# Minibinder mutations against Blautia TnpV

The binder covers a largely helical surface of TnpV, a protein from Blautia, where aromatic and aliphatic side chains lie among charged ones. It is a 64-residue minibinder that meets this surface mainly with its first and third helices.

Target sequence: MEEEKKKCYYRSMGNKRGFERAAGLEADRRLMESYYPRRAGLLKALVTDECDRLEYEGSFIYDEYPDRRNIERICREISSQAREYPELQAMEKKEEGEAELLDEFIGALFCQEIHQRRCMRKLLR

Starting binder: NELSPEMLAKIRRAAEIMAYNYVLFLESTPEGAAMSEEEKEALYNDKVEIMAEFMAKMERILQQ

Folding the sequences together gives this model.
């Protein structure tokens, strides 16, 4: 049905004007954070800590075209750190591909954090 | 061990937000900038499923 395509989150956000999209993304981020403190808290902290180390003038996270290989390398480092925590080790033993799900989740968190910082930098200029 | 419909809906929504931000960031890379809108939407949909699966697994573990 056409309504499903028109109301798809991806297309809905793409149809918004820039300031409406930014407000929508911020509201959505707050919603996500409001009910994931326990399950995302450790991973978010690891991601935030790494991004804080990357917060400097000339950092690749602010390049117009950030190098994907650097992103993948850092995400692998964060994944390695995450796997040292018992809370997350239970995920690795349940199903084939468990490491891939953790890596994908960390990648999404990292990209989300970088995107937010890039947006904030633009606002402060 | 069974997640409520309300929890599953929250997980789905969070997965959509994460997948969207992932695609937005990819658009800043040469590979992502070269992707068609159809390819990006397909990638978005794939990431929604992966993220929702991971979050559902985490939630089940936390309820034990």
């Amino acid at each position: 049905m056409e309504e499903e395509k028109k109301k798809c989150y991806y297309r809905s956000m793409g149809n918004k004007r820039g300031f409406e999209r930014a407000a929508g993304l911020e509201a959505d981020r707050r919603l996500m954070e409001s009910y994931y403190p326990r399950r995302a808290g450790l991973l978010k902290a690891l991601v935030t800590d790494e991004c804080d180390r990357l917060e400097y003038e000339g950092s690749f996270i602010y390049d117009e075209y950030p190098d994907r290989r650097n992103i993948e390398r850092i995400c692998r480092e964060i994944s390695s750190q995450a796997r040292e925590y018992p809370e997350l080790q239970a995920m690795e033993k349940k199903e084939e591909g468990e490491a891939e799900l953790l890596d994908e989740f960390i990648g999404a968190l990292f990209c989300q954090e970088i995107h937010q910082r890039r947006c904030m930098r633009k606002l402060l200029r | 061990n069974e997640l409520s419909p309300e929890m599953l809906a929250k997980i789905r929504r969070a997965a959509e937000i994460m997948a969207y931000n992932y695609v937005l960031f990819l658009e800043s890379t040469p590979e992502g900038a070269a992707m068609s809108e159809e390819e990006k939407e397909a990638l978005y949909n794939d990431k929604v499923e992966i993220m929702a699966e991971f979050m559902a697994k985490m939630e089940r573990i936390l309820q034990q």

All structures and binding outcomes here come from computational prediction, not measurement. Each variant mutates the working design, meaning the best binder so far, and is compared with it.

## Y20R and F25R

Together, Y20R and F25R are expected to hurt binding. In helix 1, binder Tyr20 lies against target Tyr9, Tyr10, Met13 and Leu25, and binder Phe25 against target Pro66, Ile71, Cys111 and Ile114. The variant has no reliable pose, perhaps because charges replace rings in mostly nonpolar surroundings.

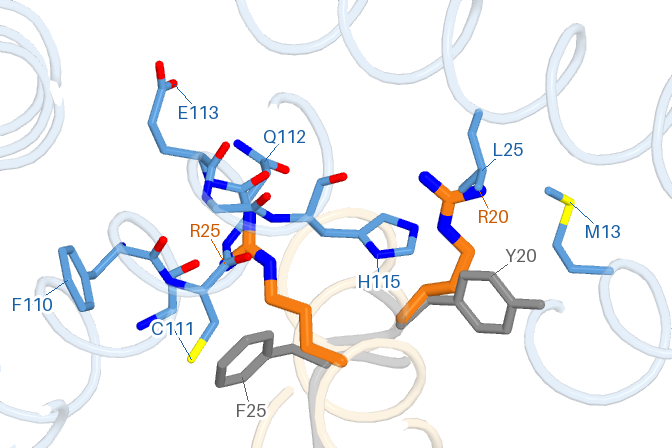
Y20R and F25R laid onto the earlier design's pose near target Met13, Leu25, Cys111 and Ile114, with old side chains gray, new ones orange and target residues blue. Dashes in these pictures mark polar contacts in a single prediction; only those that persist from model to model count as bonds in the text.

## K10R and E41A

K10R with E41A is expected to hurt. Binder Lys10 rests on target Tyr35, while Glu41 in helix 3 touches target Tyr10 and pairs with Arg11. Alanine cannot keep that salt bridge, but the variant's placement is too uncertain to blame either mutation.

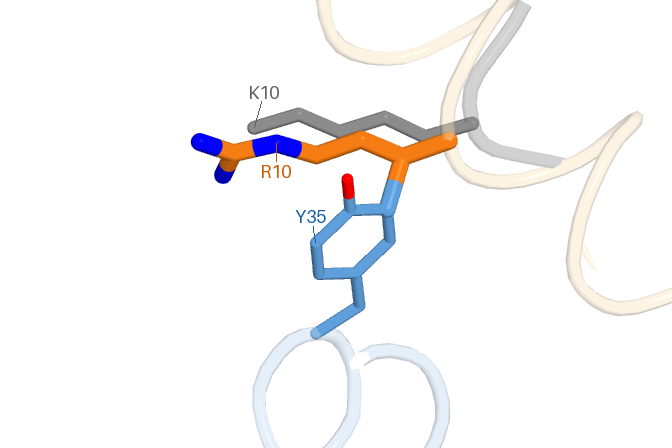
K10R beside target Tyr35.

## R13D and N21V

The pair R13D and N21V is expected to hurt. Binder Arg13 only grazes target Leu31 and Tyr35, whereas binder Asn21 hydrogen-bonds to target Gln112. Valine's side chain cannot make that bond, a possible cause, though no dependable pose emerges.

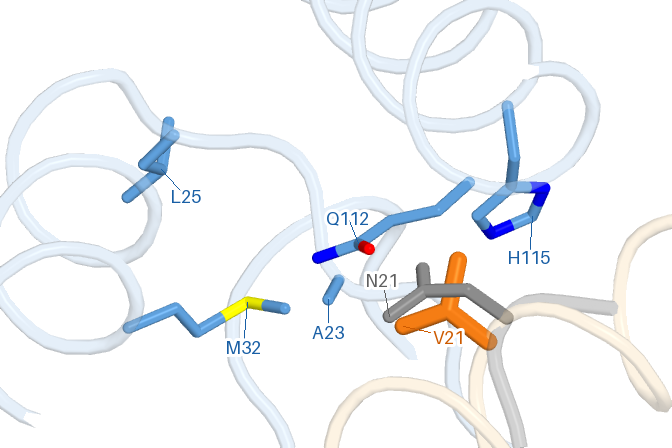
N21V near target Gln112 and His115.

## K40R

K40R is expected to make little difference. Either side chain at this helix 3 position just brushes target Tyr10, and the charge is preserved. Lysine stays.

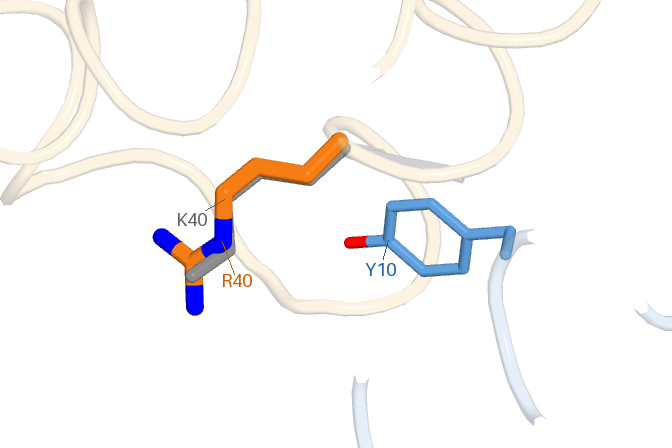
K40R beside target Tyr10.

## L26I and K57Y

Combining L26I and K57Y is expected to hurt. Binder Leu26 has no lasting target contact, while Lys57 touches target Leu101 and forms a salt bridge with Glu95. Tyrosine gives up that charge pairing, but without a trustworthy pose the cause stays open.

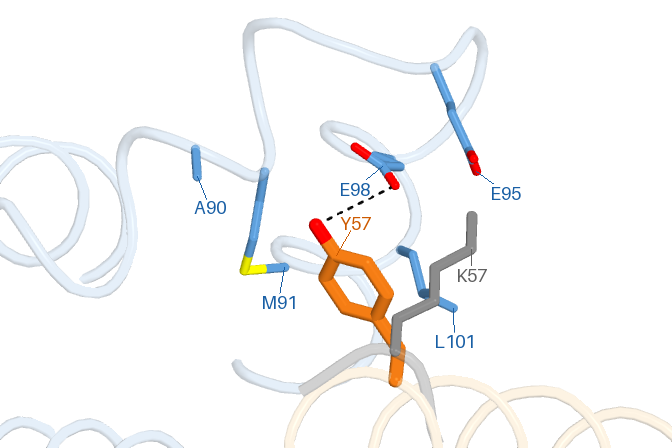
K57Y near target Glu95, Glu98 and Leu101.

## L62D

L62D is expected to help. Near the end of helix 3, leucine leans against target Arg39, whereas aspartate forms salt bridges with both Arg38 and Arg39. A negative charge appears to suit this basic loop-to-helix stretch better than a hydrocarbon. The working design takes Asp62.

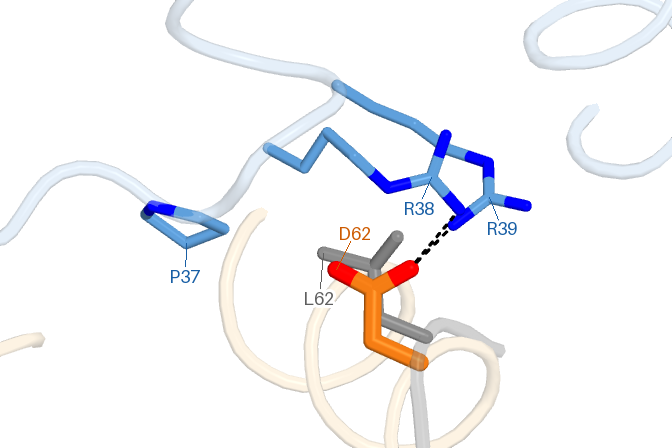
L62D with target Pro37, Arg38 and Arg39.

## R13K and M18I

R13K plus M18I is expected to help greatly, and both are carried forward. Binder position 13 trades target Tyr9 for Met32. Binder Ile18 keeps methionine's contacts with target Phe105, Ala108 and Leu109 but lets go of Met32. Its more rigid, branched side chain may fit this nonpolar patch well, though the contacts explain neither the size of the gain nor which mutation supplies it.

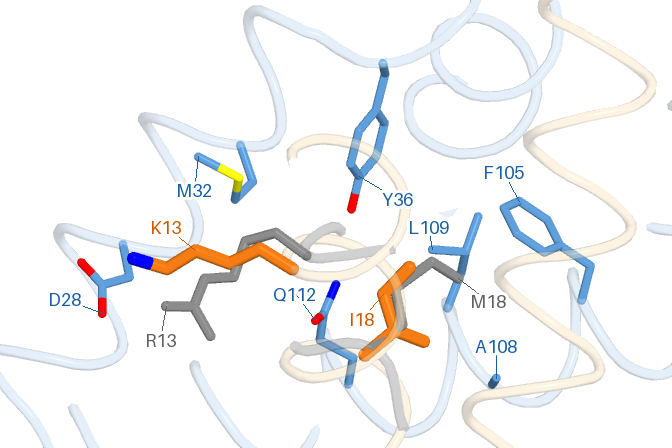
M18I and R13K near target Met32, Phe105, Ala108 and Leu109.

## M58I and I61R

M58I with I61R is expected to hurt badly. Binder Met58 reaches target Pro37, Arg39, Ala40, Met91 and Phe105; isoleucine retains only Arg39 and Met91. Binder Arg61 gains a salt bridge to target Glu98 but sits close to the positive Arg39, and binder Asn21 loses its hydrogen bond. Thinner packing and repulsion could both contribute.

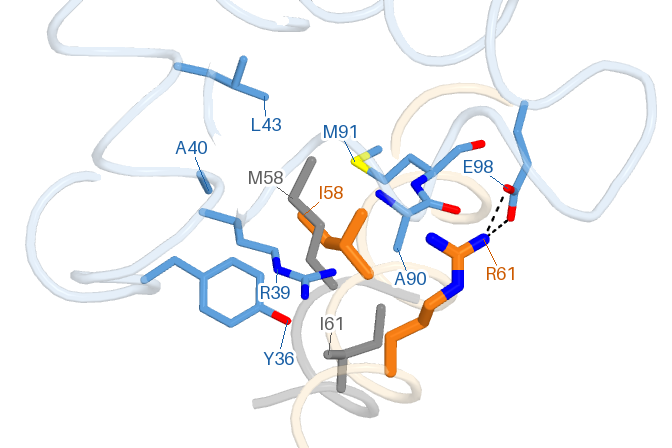
M58I and I61R near target Arg39, Ala40, Met91 and Glu98.

## Y20R and I61R

A large loss is also expected from Y20R with I61R. Binder Arg20 pairs with target Asp28 but gives up tyrosine's contacts with Tyr9 and Leu25. Binder Arg61 leaves target Arg39, bonds to Glu98 and the Met91 backbone, and approaches the like-charged Lys94. The new polar bonds apparently do not repay these costs, though neither arginine is tested alone.

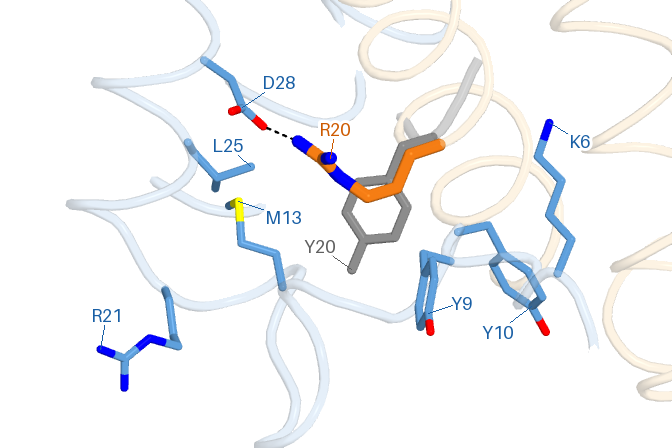
Y20R near target Tyr9, Tyr10, Leu25 and Asp28.

## K10M and Y22M

K10M and Y22M together are expected to help, and both join the working design. In helix 1, Met10 keeps target Tyr35 and adds Met32, while binder Met22 keeps target Cys111 and adds Ala108. Flexible nonpolar chains may settle better onto these surfaces. The gain comes even though binder Glu41 loses its salt bridge to target Arg11.

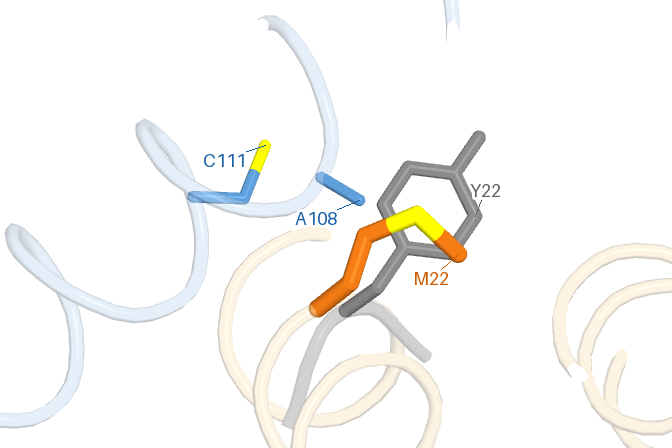
Y22M beside target Ala108 and Cys111.

## T29W

T29W is expected to leave binding about the same and is not kept. Threonine in this binder loop skims target Pro66 and Ile71. Tryptophan lies against target Arg68 and Ile71 and hydrogen-bonds to the Pro66 backbone, yet the added contact brings no clear benefit.

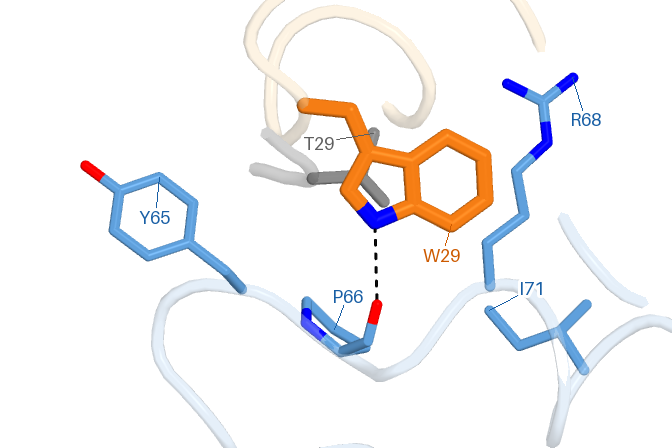
T29W near target Pro66, Arg68 and Ile71.

## S28G and D62L

S28G paired with D62L is expected to hurt severely. Binder Ser28 has only faint contacts around target Tyr65, and glycine has fewer. Binder Leu62 still touches target Arg39 but loses aspartate's salt bridge there and its hydrogen bond to the Arg38 backbone. This agrees with the earlier gain from L62D, although glycine may also loosen helix 1.

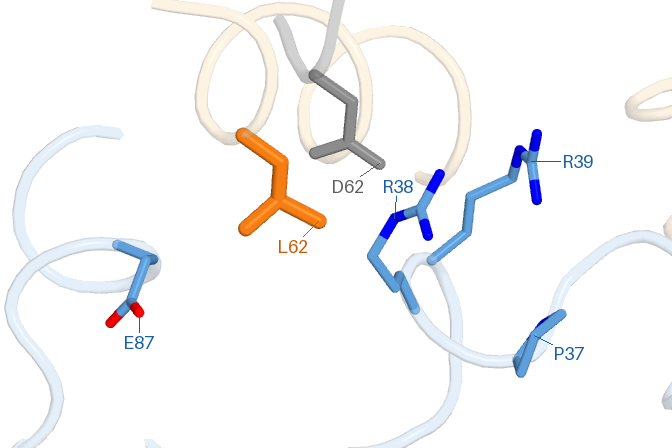
D62L beside target Arg38 and Arg39.

## V23A and L24W

V23A with L24W is expected to hurt. Binder Ala23 touches target Tyr9, where valine had no stable partner, and binder Trp24 extends beyond leucine's contact with target His115 to Lys6, Tyr9 and Tyr10. Meanwhile binder Ile17, Tyr20 and Phe25 lose target Asp28, Leu25 and His115, respectively. The bulky ring may disturb how helix 1 sits.

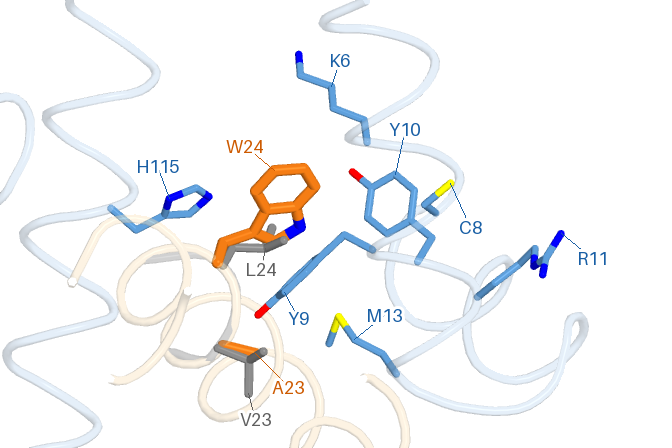
L24W and V23A near target Lys6, Tyr9, Tyr10 and His115.

## A14S

Little change is expected from A14S. In helix 1, alanine touches target Met32 and Tyr36, and serine only Tyr36. The site seems to tolerate either small side chain, and alanine stays.

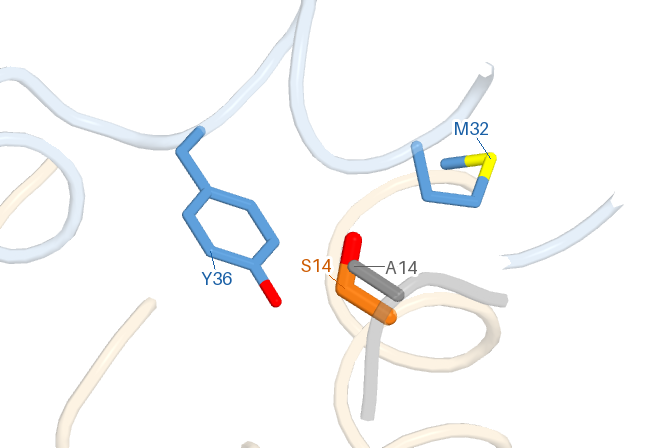
A14S beside target Met32 and Tyr36.

## E37R

E37R is expected to be roughly neutral and is not adopted. Glutamate in helix 3 forms a salt bridge with target Arg11, which arginine scarcely reaches. That bridge probably contributes little.

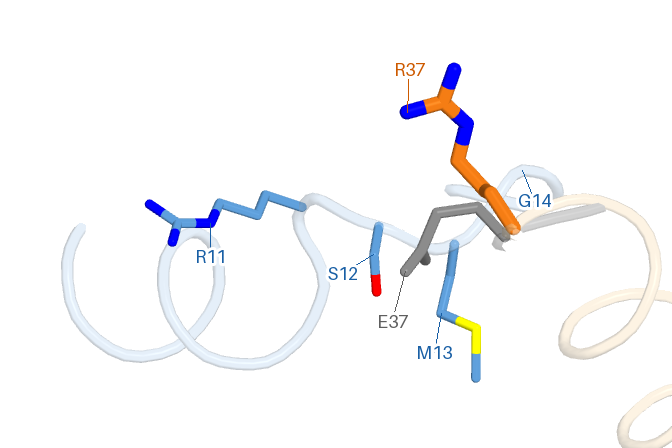
E37R near target Arg11.

## F25S and F54L

F25S with F54L is expected to hurt. Binder Phe25 spans target Pro66, Ile71, Cys111, Ile114, His115 and Arg118, whereas serine reaches only Cys111. In helix 3, Leu54 keeps target Leu101, Leu102 and Phe105 but loses Met91. Both smaller side chains cover less nonpolar surface, which plausibly explains the loss.

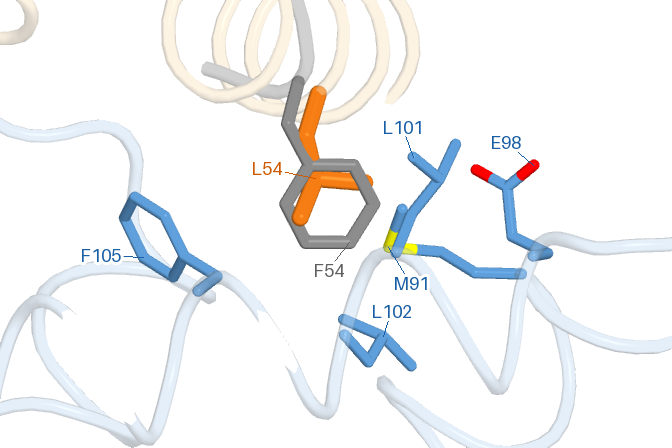
F54L near target Met91, Leu101, Leu102 and Phe105.

## The resulting design

The best design carries K10M, R13K, M18I, Y22M and L62D. It is predicted to bind far better than the starting binder, with a confidently modelled interface.

Sequence: NELSPEMLAMIRKAAEIIAYNMVLFLESTPEGAAMSEEEKEALYNDKVEIMAEFMAKMERIDQQ

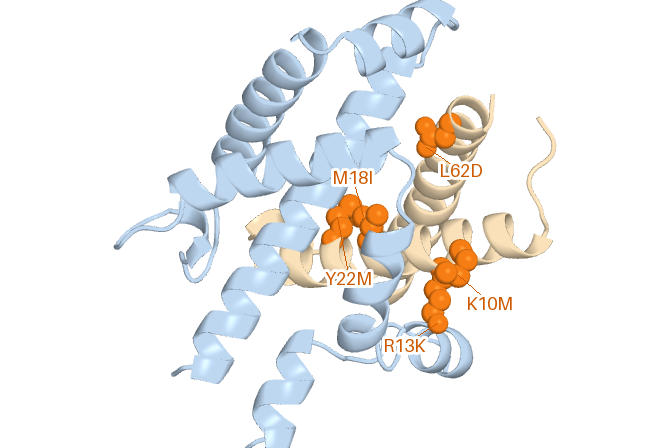
The whole final complex, with the target pale blue, the binder pale orange and side chains that differ from the start as orange spheres.

## What this target wants

Along helix 1, the predictions favor medium-sized nonpolar side chains: Met10 against target Met32 and Tyr35, Ile18 against target Phe105 and Leu109, and Met22 against target Ala108 and Cys111. Binder Lys13 and a small residue at 14 also meet the target around Met32 and Tyr36. The favored design keeps rings at 20 and 25, and Asn21 for its hydrogen bond to target Gln112.

Along helix 3, it keeps Phe54, Met58 and Ile61 around target Met91, with Lys57 facing target Glu95 and Glu98. Most of these preferences rest on paired mutations. The clearest individual one is aspartate at 62, beside target Arg38 and Arg39.

The predictions argue against combinations that put arginine at binder positions 20, 25 or 61, shrink the phenylalanines, or crowd position 24 with tryptophan. Changes tried at 29, 37 and 40 matter little, and extra contacts alone do not guarantee better predicted binding.